Q: The target is the fluoroacetyl-CoA-specific thioesterase-like domain-containing protein from Thermotogota, and the binder is a 94-residue minibinder.

Target: MTNLELLRGQSKTVERVVDESCLWNEDQEMAMFSYASTSGLSALVFHVAYEMIQPFLDENEVSVVIAADVRHISPVHVSERLAVGVKVIDIQDNRIKMRGVIMKGESKVLEMEFVRAVVSRNYLRRISIEKTT

Starting binder: DEEELEEALKEIVKEEVGDFDDEEKEEIVEFVRVAVRLALEDDDDDDDDDDDDDRRRSLRKRILRAMAFWMDEFMDDDDDDSGERKAILSIFKS

Co-folded model of the target and the binder:
């Protein structure tokens, strides 16, 4: 039984580089301009939140994103260096409500509100094995 | 200068949010350090500031702006009725 209340108010801000996995390539012609996609930038936020949360969890637990509300405010390119900040806003049961932001210099690039659920690794393995039948 | 940033940040945190608890100060410091360092690197600094007072003033302005940004985005969130937050809260309560 992990005491998630230790996470209440917890925050983390780090520097992240936009790499090729973030490339917006839905439009082949526009891909040459190396814009980052909203989904790629969202992943940066999700990963920072994961890194912050997992040390508080038992080894048989993981957190997963189950809901997100994203606003992509200004464009950035692959290779840019960004500040990525997240904070725990509320905790109920196994749900962690969070906010996140991405900054390029002094400009807001993206903001999010999202929820992570803490679940058992064993539960996830069991569901995966059952689906192969 | 990393050392100059840390010194200015300490001073401004004491002046502006000295009454905040240690965790609140730490989250502000962490964000401001990253954001301001990246902003300063972006400016290229080709125009060396021979006037130390102008450089200090510019750095202080950036720190104050970053502090205000974080506080507005993450600490003074007393509008629970916003549509975006209501959508997330609905999922949170299920």
């Amino acid at each position: 039984m992990t005491n998630l209340e230790l996470l209440r108010g917890q925050s983390k801000t780090v520097e992240r580089v936009v790499d090729e996995s973030c490339l917006w390539n839905e439009d082949q012609e526009m891909a040459m301009f190396s814009y980052a996609s909203t989904s790629g930038l969202s992943a940066l936020v999700f990963h920072v939140a994961y890194e912050m949360i997992q040390p508080f969890l038992d080894e048989n637990e993981v957190s997963v994103v189950i809901a997100a509300d994203v606003r992509h405010i200004s464009p950035v390119h692959v290779s840019e260096r960004l500040a990525v900040g997240v904070k725990v806003i509320d905790i109920q049961d196994n749900r962690i409500k969070m906010r996140g932001v991405i900054m390029k210099g002094e400009s807001k690039v993206l903001e999010m509100e999202f929820v992570r659920a803490v679940v058992s690794r064993n539960y996830l393995r069991r569901i995966s094995i059952e689906k192969t039948t | 200068d990393e050392e100059e940033l840390e010194e200015a940040l300490k001073e401004i945190v004491k002046e502006e949010v000295g009454d905040f608890d240690d965790e609140e100060k730490e989250e502000i410091v962490e964000f401001v350090r990253v954001a301001v360092r990246l902003a300063l690197e972006d400016d290229d600094d080709d125009d060396d500031d021979d006037d130390d007072d102008d450089r200090r003033r510019s750095l202080r302005k950036r720190i104050l702006r970053a502090m205000a940004f974080w506080m507005d985005e993450f600490m003074d969130d007393d509008d629970d009725d916003s549509g975006e937050r209501k959508a997330i809260l609905s999922i949170f309560k299920s």

Where do they meet?

A: The binder's second and third helices lie across the target's strands, over Thr13, Ala83, Val101 and Met103, with the charged Lys87, Arg99, Glu106 and Lys108 around them. Its fourth helix touches down near target Lys97. All structures and binding outcomes here are computed predictions, not measurements.

Q: In the first round, does A39F+W70Q leave binding intact?

A: No, predicted binding is severely impaired, and the binder has no reliable placement. Its Ala39 lies against target Gly105 and its Trp70 against Ser11. Phenylalanine may be too bulky, or the tryptophan ring may be missed; the pair cannot tell us which.

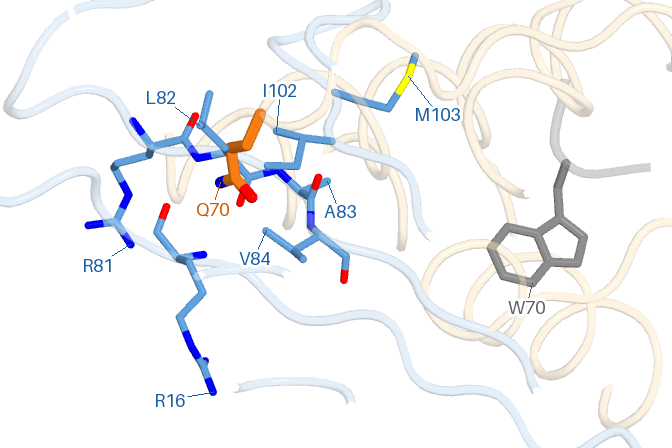
W70Q, with the variant overlaid on the earlier pose, showing the old side chain in gray, the new in orange and target residues, including Arg81, Ala83 and Met103, in blue. Only one of the repeated predictions is pictured each time, with dashes for its possible hydrogen bonds; the description keeps to bonds found in a majority of the models.

Q: Gain, loss or no change from E73D+E84N?

A: A predicted loss. Binder Asp73 repeats what glutamate does, pairing with target Lys108 while sitting near the like-charged Glu111, and position 84 only grazes the target either way. Binder Arg65 loses its salt bridge to Glu106, but the mutated residues' own contacts explain little.

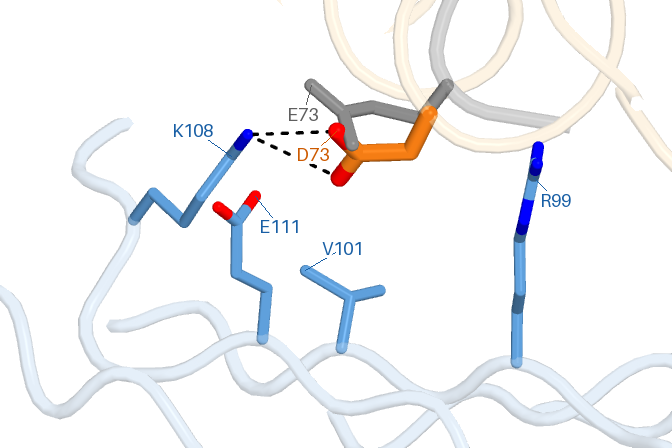
E73D beside target Arg99, Val101, Lys108 and Glu111.

Q: Is F31S+R62K an upgrade?

A: No, a large predicted downgrade, with no dependable pose. Binder Phe31 covers target Thr13 and Met103, and Arg62 pairs with Glu106. Lysine keeps the charge, whereas serine gives up a whole hydrophobic ring, so F31S is the likelier cause.

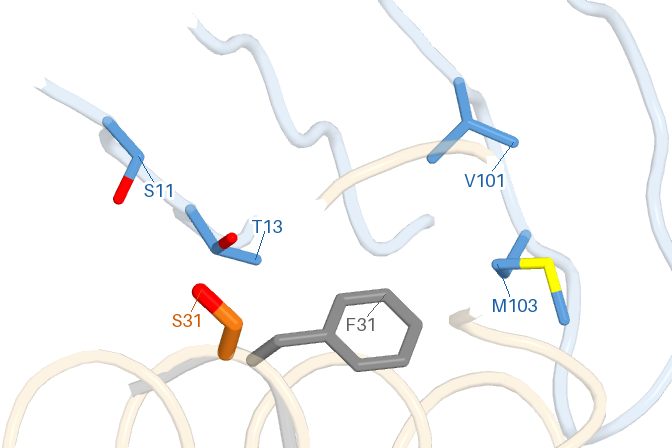
F31S, overlaid on the earlier pose, with target Ser11, Thr13, Val101 and Met103.

Q: Does F69V+D76Q make this a weaker binder?

A: Not weaker; stronger, in fact, by prediction. Binder Phe69 spans target Val101, Met103 and Lys108, while Val69 touches only Met103, and binder Phe31 now reaches Val101. The smaller residue may let the helices settle better. Gln76 also removes a negative charge and brushes target Arg99, so either mutation could be responsible. Both carry forward in the best design so far.

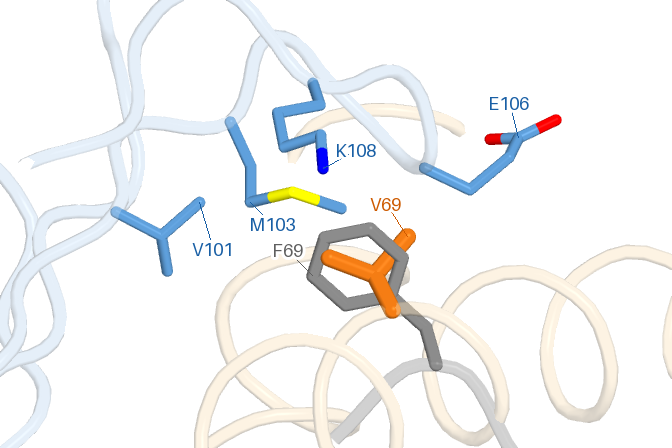
F69V with target Val101, Met103, Glu106 and Lys108.

Q: Is the A39L+E84S variant a stronger binder?

A: No, it is predicted to be weaker. Binder Leu39 meets target Gly105 just as alanine does, and Ser84 gives up a faint touch on Asp69. As with phenylalanine, bulk at 39 may fit poorly against that loop, though it is not tested alone.

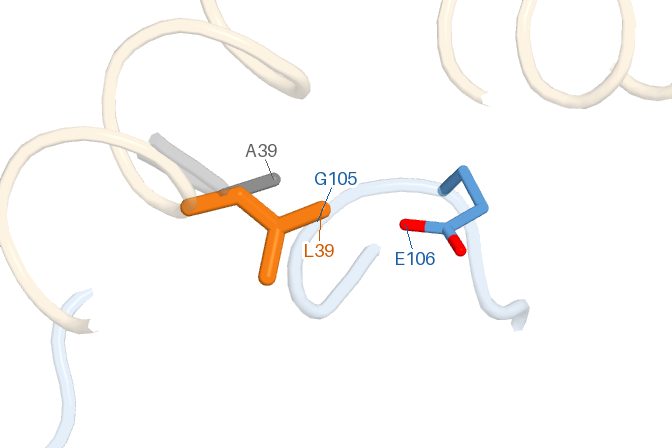
A39L next to target Gly105 and Glu106.

Q: True or false: compared with the best design so far, E30K+A87G changes binding very little.

A: True, as modelled. Binder Glu30 rests on target Thr13, lysine only skims it, and binder position 87 has no lasting contact. The charge at 30 seems unimportant. Ties like this are not carried forward.

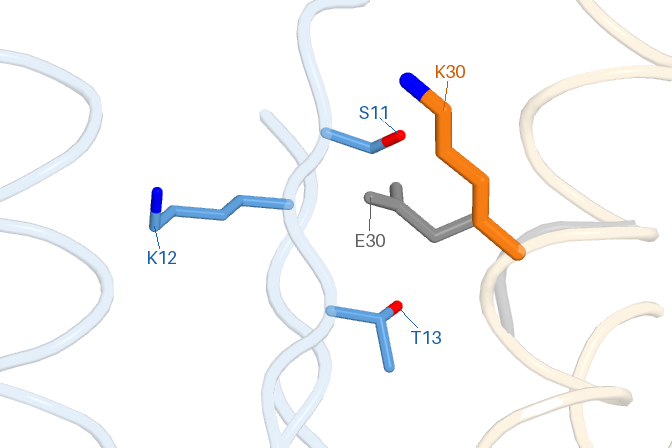
E30K near target Ser11, Lys12 and Thr13.

Q: Does F74V+I88V leave binding intact?

A: Yes, predicted binding is essentially untouched. Binder Phe74 covers target Val86, Lys87, Arg99, Gly100 and Val101, of which valine keeps only Lys87 and Val101. Binder Val88 loses isoleucine's contact with Ala67. The ring's broad footprint apparently matters less than it looks.

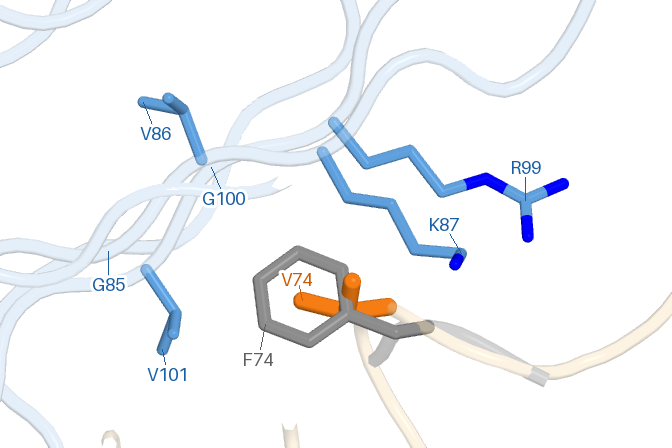
F74V with target Val86, Lys87, Arg99, Gly100 and Val101.

Q: Gain, loss or no change from E27N+F92W?

A: No real change is predicted. Binder Asn27 trades a salt bridge with target Lys87 for a hydrogen bond to Ser11. Binder Trp92 spreads over target Ile91, Lys97, Val115 and their neighbours, where phenylalanine has no stable hold in the best design so far. The contacts do not explain why that brings no gain.

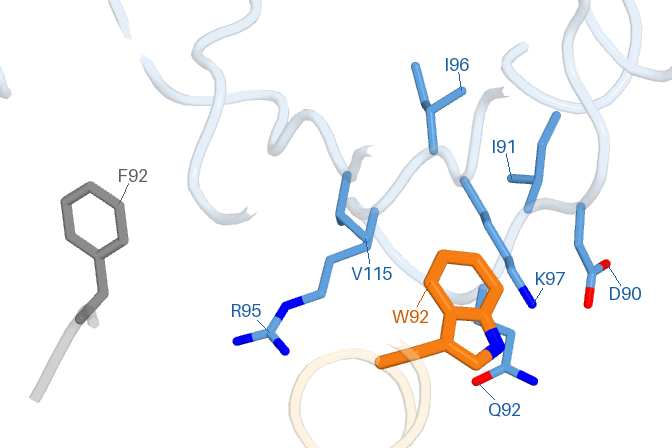
F92W, with the old binder overlaid on the new pose, among target Ile91, Gln92, Arg95, Lys97 and Val115.

Q: Is E27Q+E73M an upgrade?

A: Yes, a predicted upgrade. Binder Gln27 gives up the Lys87 salt bridge but hydrogen-bonds to target Lys87, Ser11 and the Gly9 backbone; its amide can both donate and accept. Binder Met73 loses salt bridges to Arg99 and Lys108, yet keeps the backbone bond to Arg99 and the packing on Val101 and Glu111. It also removes a negative charge beside Glu111. Either could explain the gain, and both join the best design so far.

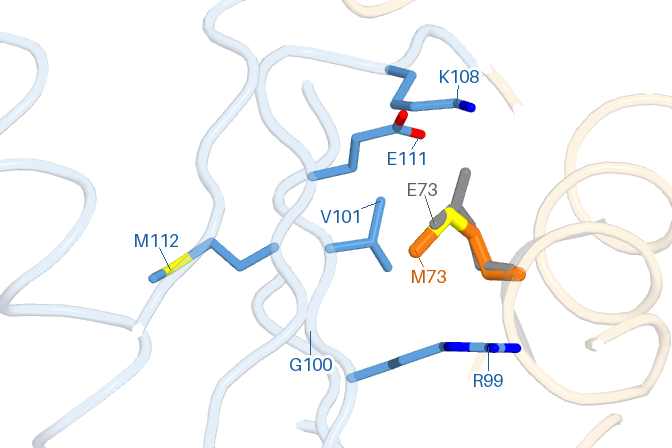
E73M with target Arg99, Val101, Lys108 and Glu111.

Q: Does A35Y+R65K weaken the binder?

A: Yes, it is predicted to be much weaker. Binder Ala35 sits just within reach of target Ala83, Met103, Gly105 and Glu106. Tyrosine presses on Met103 and Glu106, and binder Ala39 comes off Gly105. Binder Lys65 keeps arginine's salt bridge to Glu106, so crowding at 35 is the more plausible cause.

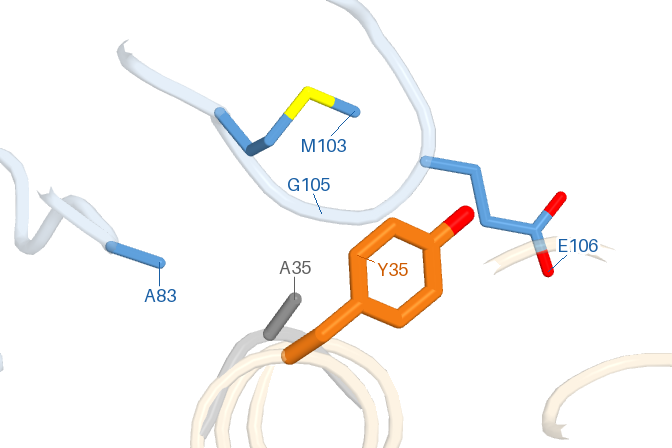
A35Y facing target Ala83, Met103, Gly105 and Glu106.

Q: Is the A35V+A39S variant a stronger binder?

A: No, it is expected to bind about as well. Binder Val35 packs against target Met103 and Glu106, while Ser39 stays on Gly105 and hydrogen-bonds to Glu106. Binder Arg65 loses its salt bridge there. Modest side chains seem to fit by this loop without adding anything overall.

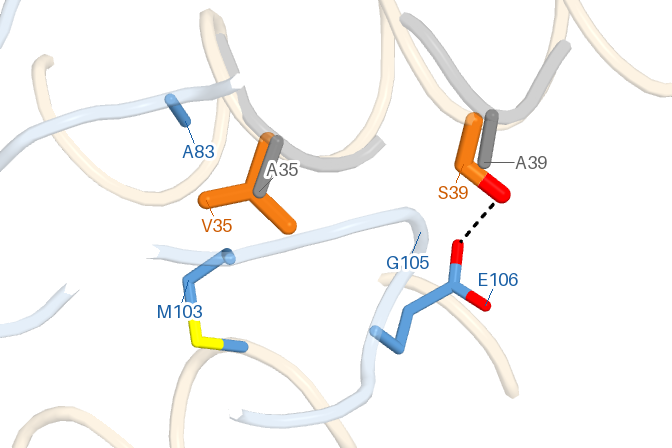
A35V+A39S with target Ala83, Met103, Gly105 and Glu106.

Q: True or false: L9V+R37G changes binding very little.

A: True, by prediction. Neither binder position holds onto the target, before or after. Binder Gln27 and Trp70 lose their hydrogen bond and packing, respectively, with target Ser11, which suggests those contacts are dispensable.

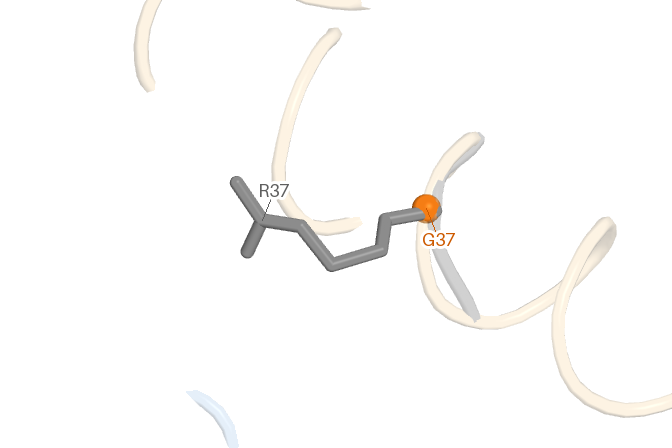
R37G, with no target residue near enough to draw.

Q: Does Q27T+E84F leave binding intact?

A: No, it impairs predicted binding. Binder Thr27 hardly reaches target Ser11 and loses all of glutamine's hydrogen bonds, probably because it is too short. Binder Phe84 gains contact with target Asp69, a poor partner for a hydrophobic ring, and may share the blame.

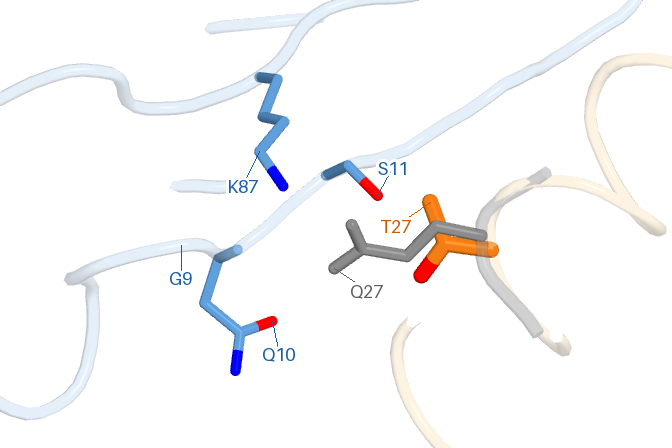
Q27T with target Gly9, Gln10, Ser11 and Lys87.

Q: Gain, loss or no change from A35V+D81K?

A: No change to speak of in predicted binding, although the pose shifts. Binder Val35 again meets target Met103 and Glu106. The charge reversal at binder position 81 lies in a loop with no lasting target contact.

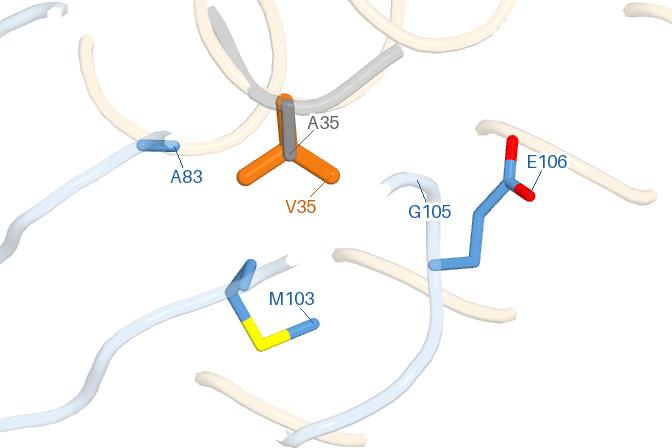
A35V among target Ala83, Met103, Gly105 and Glu106.

Q: Is R65K+F74E an upgrade?

A: No, more of a sidegrade in the predictions. Binder Lys65 swaps the Glu106 salt bridge for a hydrogen bond to target Ser107. Binder Glu74 gives up most of the ring's packing but pairs with Lys87, which may compensate. That R65K is tolerated here points further toward Tyr35 as the earlier problem.

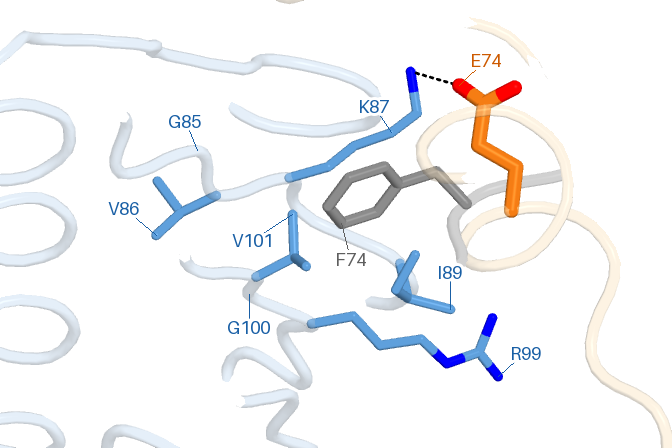
F74E with target Val86, Lys87, Arg99 and Val101.

Q: Does A35V+R85I make it a weaker binder?

A: Not weaker, just equivalent as modelled, with a shifted pose. Binder Val35 makes its usual contacts with target Met103 and Glu106, and Ile85 loses only arginine's glancing touch on Asp69, apparently too slight to matter.

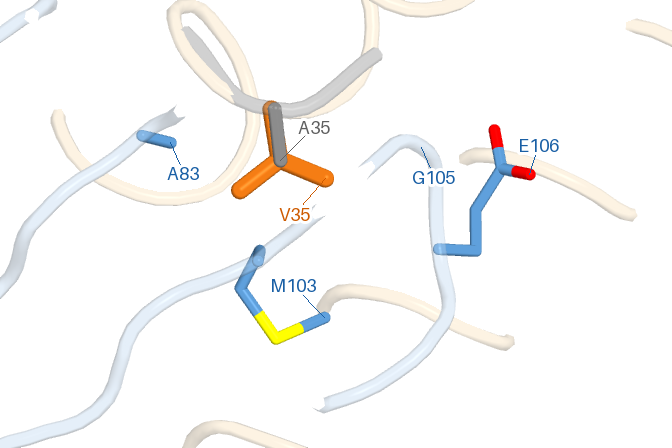
A35V beside target Ala83, Met103, Gly105 and Glu106.

Q: Is the A35H+V69I variant a stronger binder?

A: No, it is predicted to be far weaker. Binder His35 packs on target Gly105 and Glu106 and even hydrogen-bonds to the Gly105 backbone, while Ile69 touches Met103 as valine does. A ring at 35 again seems too large, though the extra bulk at 69 could contribute.

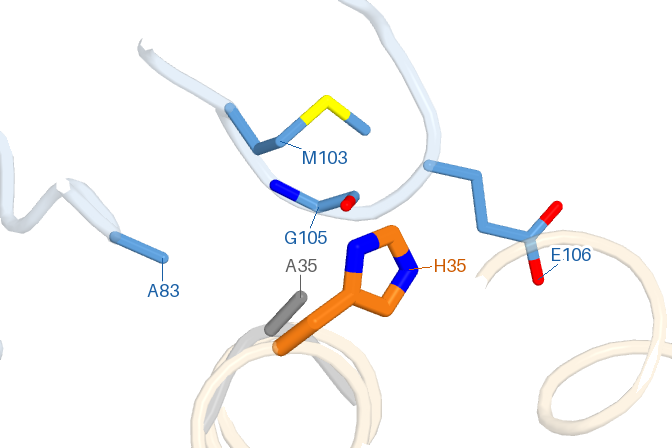
A35H with target Ala83, Met103, Gly105 and Glu106.

Q: True or false: R85I+I88L changes binding very little.

A: True, according to the prediction. Binder Ile85 loses the faint contact with target Asp69, and Leu88 loses isoleucine's packing on Arg71 and His72. The fourth helix changes partners from design to design, so it probably contributes little.

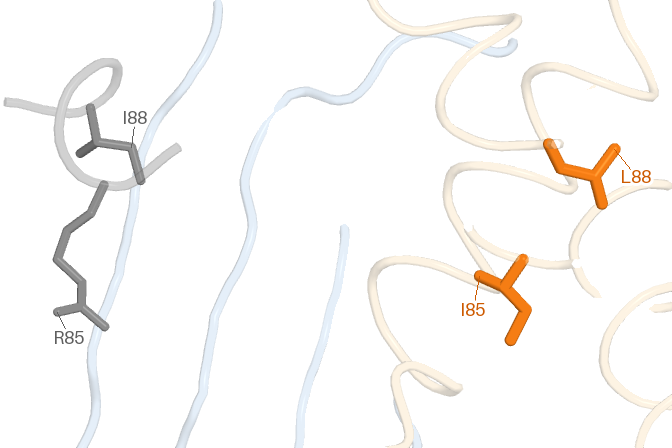
R85I+I88L, with the old binder overlaid on the new pose and no target residue near enough to draw.

Q: Does E84A+I91A leave binding intact?

A: Yes, predicted binding is about the same. Binder Ala84 touches target Asp69, and the Ala91 backbone hydrogen-bonds to Arg95, where neither original residue has a stable contact. This suggests that losing Glu84 does not by itself explain the earlier setbacks involving that position.

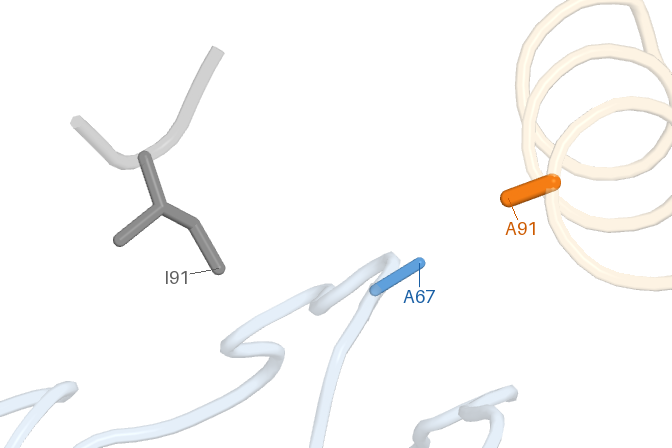
I91A, with the old binder overlaid on the new pose, near target Ala67.

Q: Which design comes out best overall?

A: The one carrying E27Q+F69V+E73M+D76Q. It is predicted to bind far better than the starting design, with a confidently modelled interface.

Final binder: DEEELEEALKEIVKEEVGDFDDEEKEQIVEFVRVAVRLALEDDDDDDDDDDDDDRRRSLRKRILRAMAVWMDMFMQDDDDDSGERKAILSIFKS

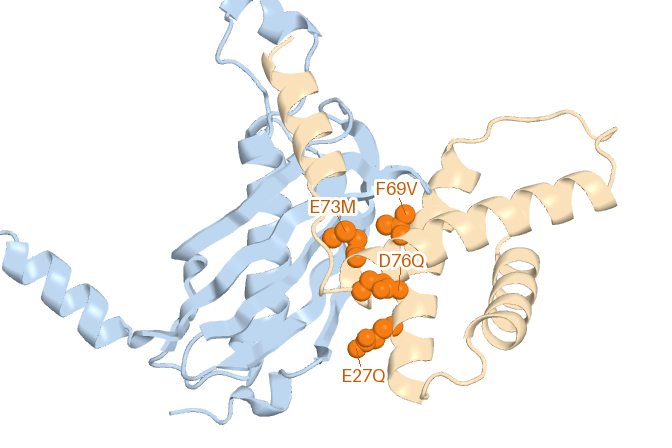
The whole final complex, with the target pale blue, the binder pale orange and side chains that differ from the start as orange spheres.

Q: What does this target want from a binder?

A: The predictions favor a compact hydrophobic centre: binder Phe31 over target Thr13, Val101 and Met103, Val69 on Met103, and uncharged Met73 on Val101 beside Glu111. Binder Val34 and Leu38 extend that patch toward target Ala83, though neither is varied. At the edges, they favor a long, neutral hydrogen-bonding side chain, binder Gln27, near target Gly9, Ser11 and Lys87, while binder Arg62 and Arg65 pair with target Glu106.

Binder positions 35 and 39 do best kept small beside the target's Gly105 loop: alanine or valine at 35, alanine or serine at 39. The predictions argue against rings at either, leucine at 39, serine at 31 and threonine at 27. Binder position 74 is forgiving, and added contacts from the fourth helix bring no predicted gain. Since every round changes two residues, each of these preferences is an inference.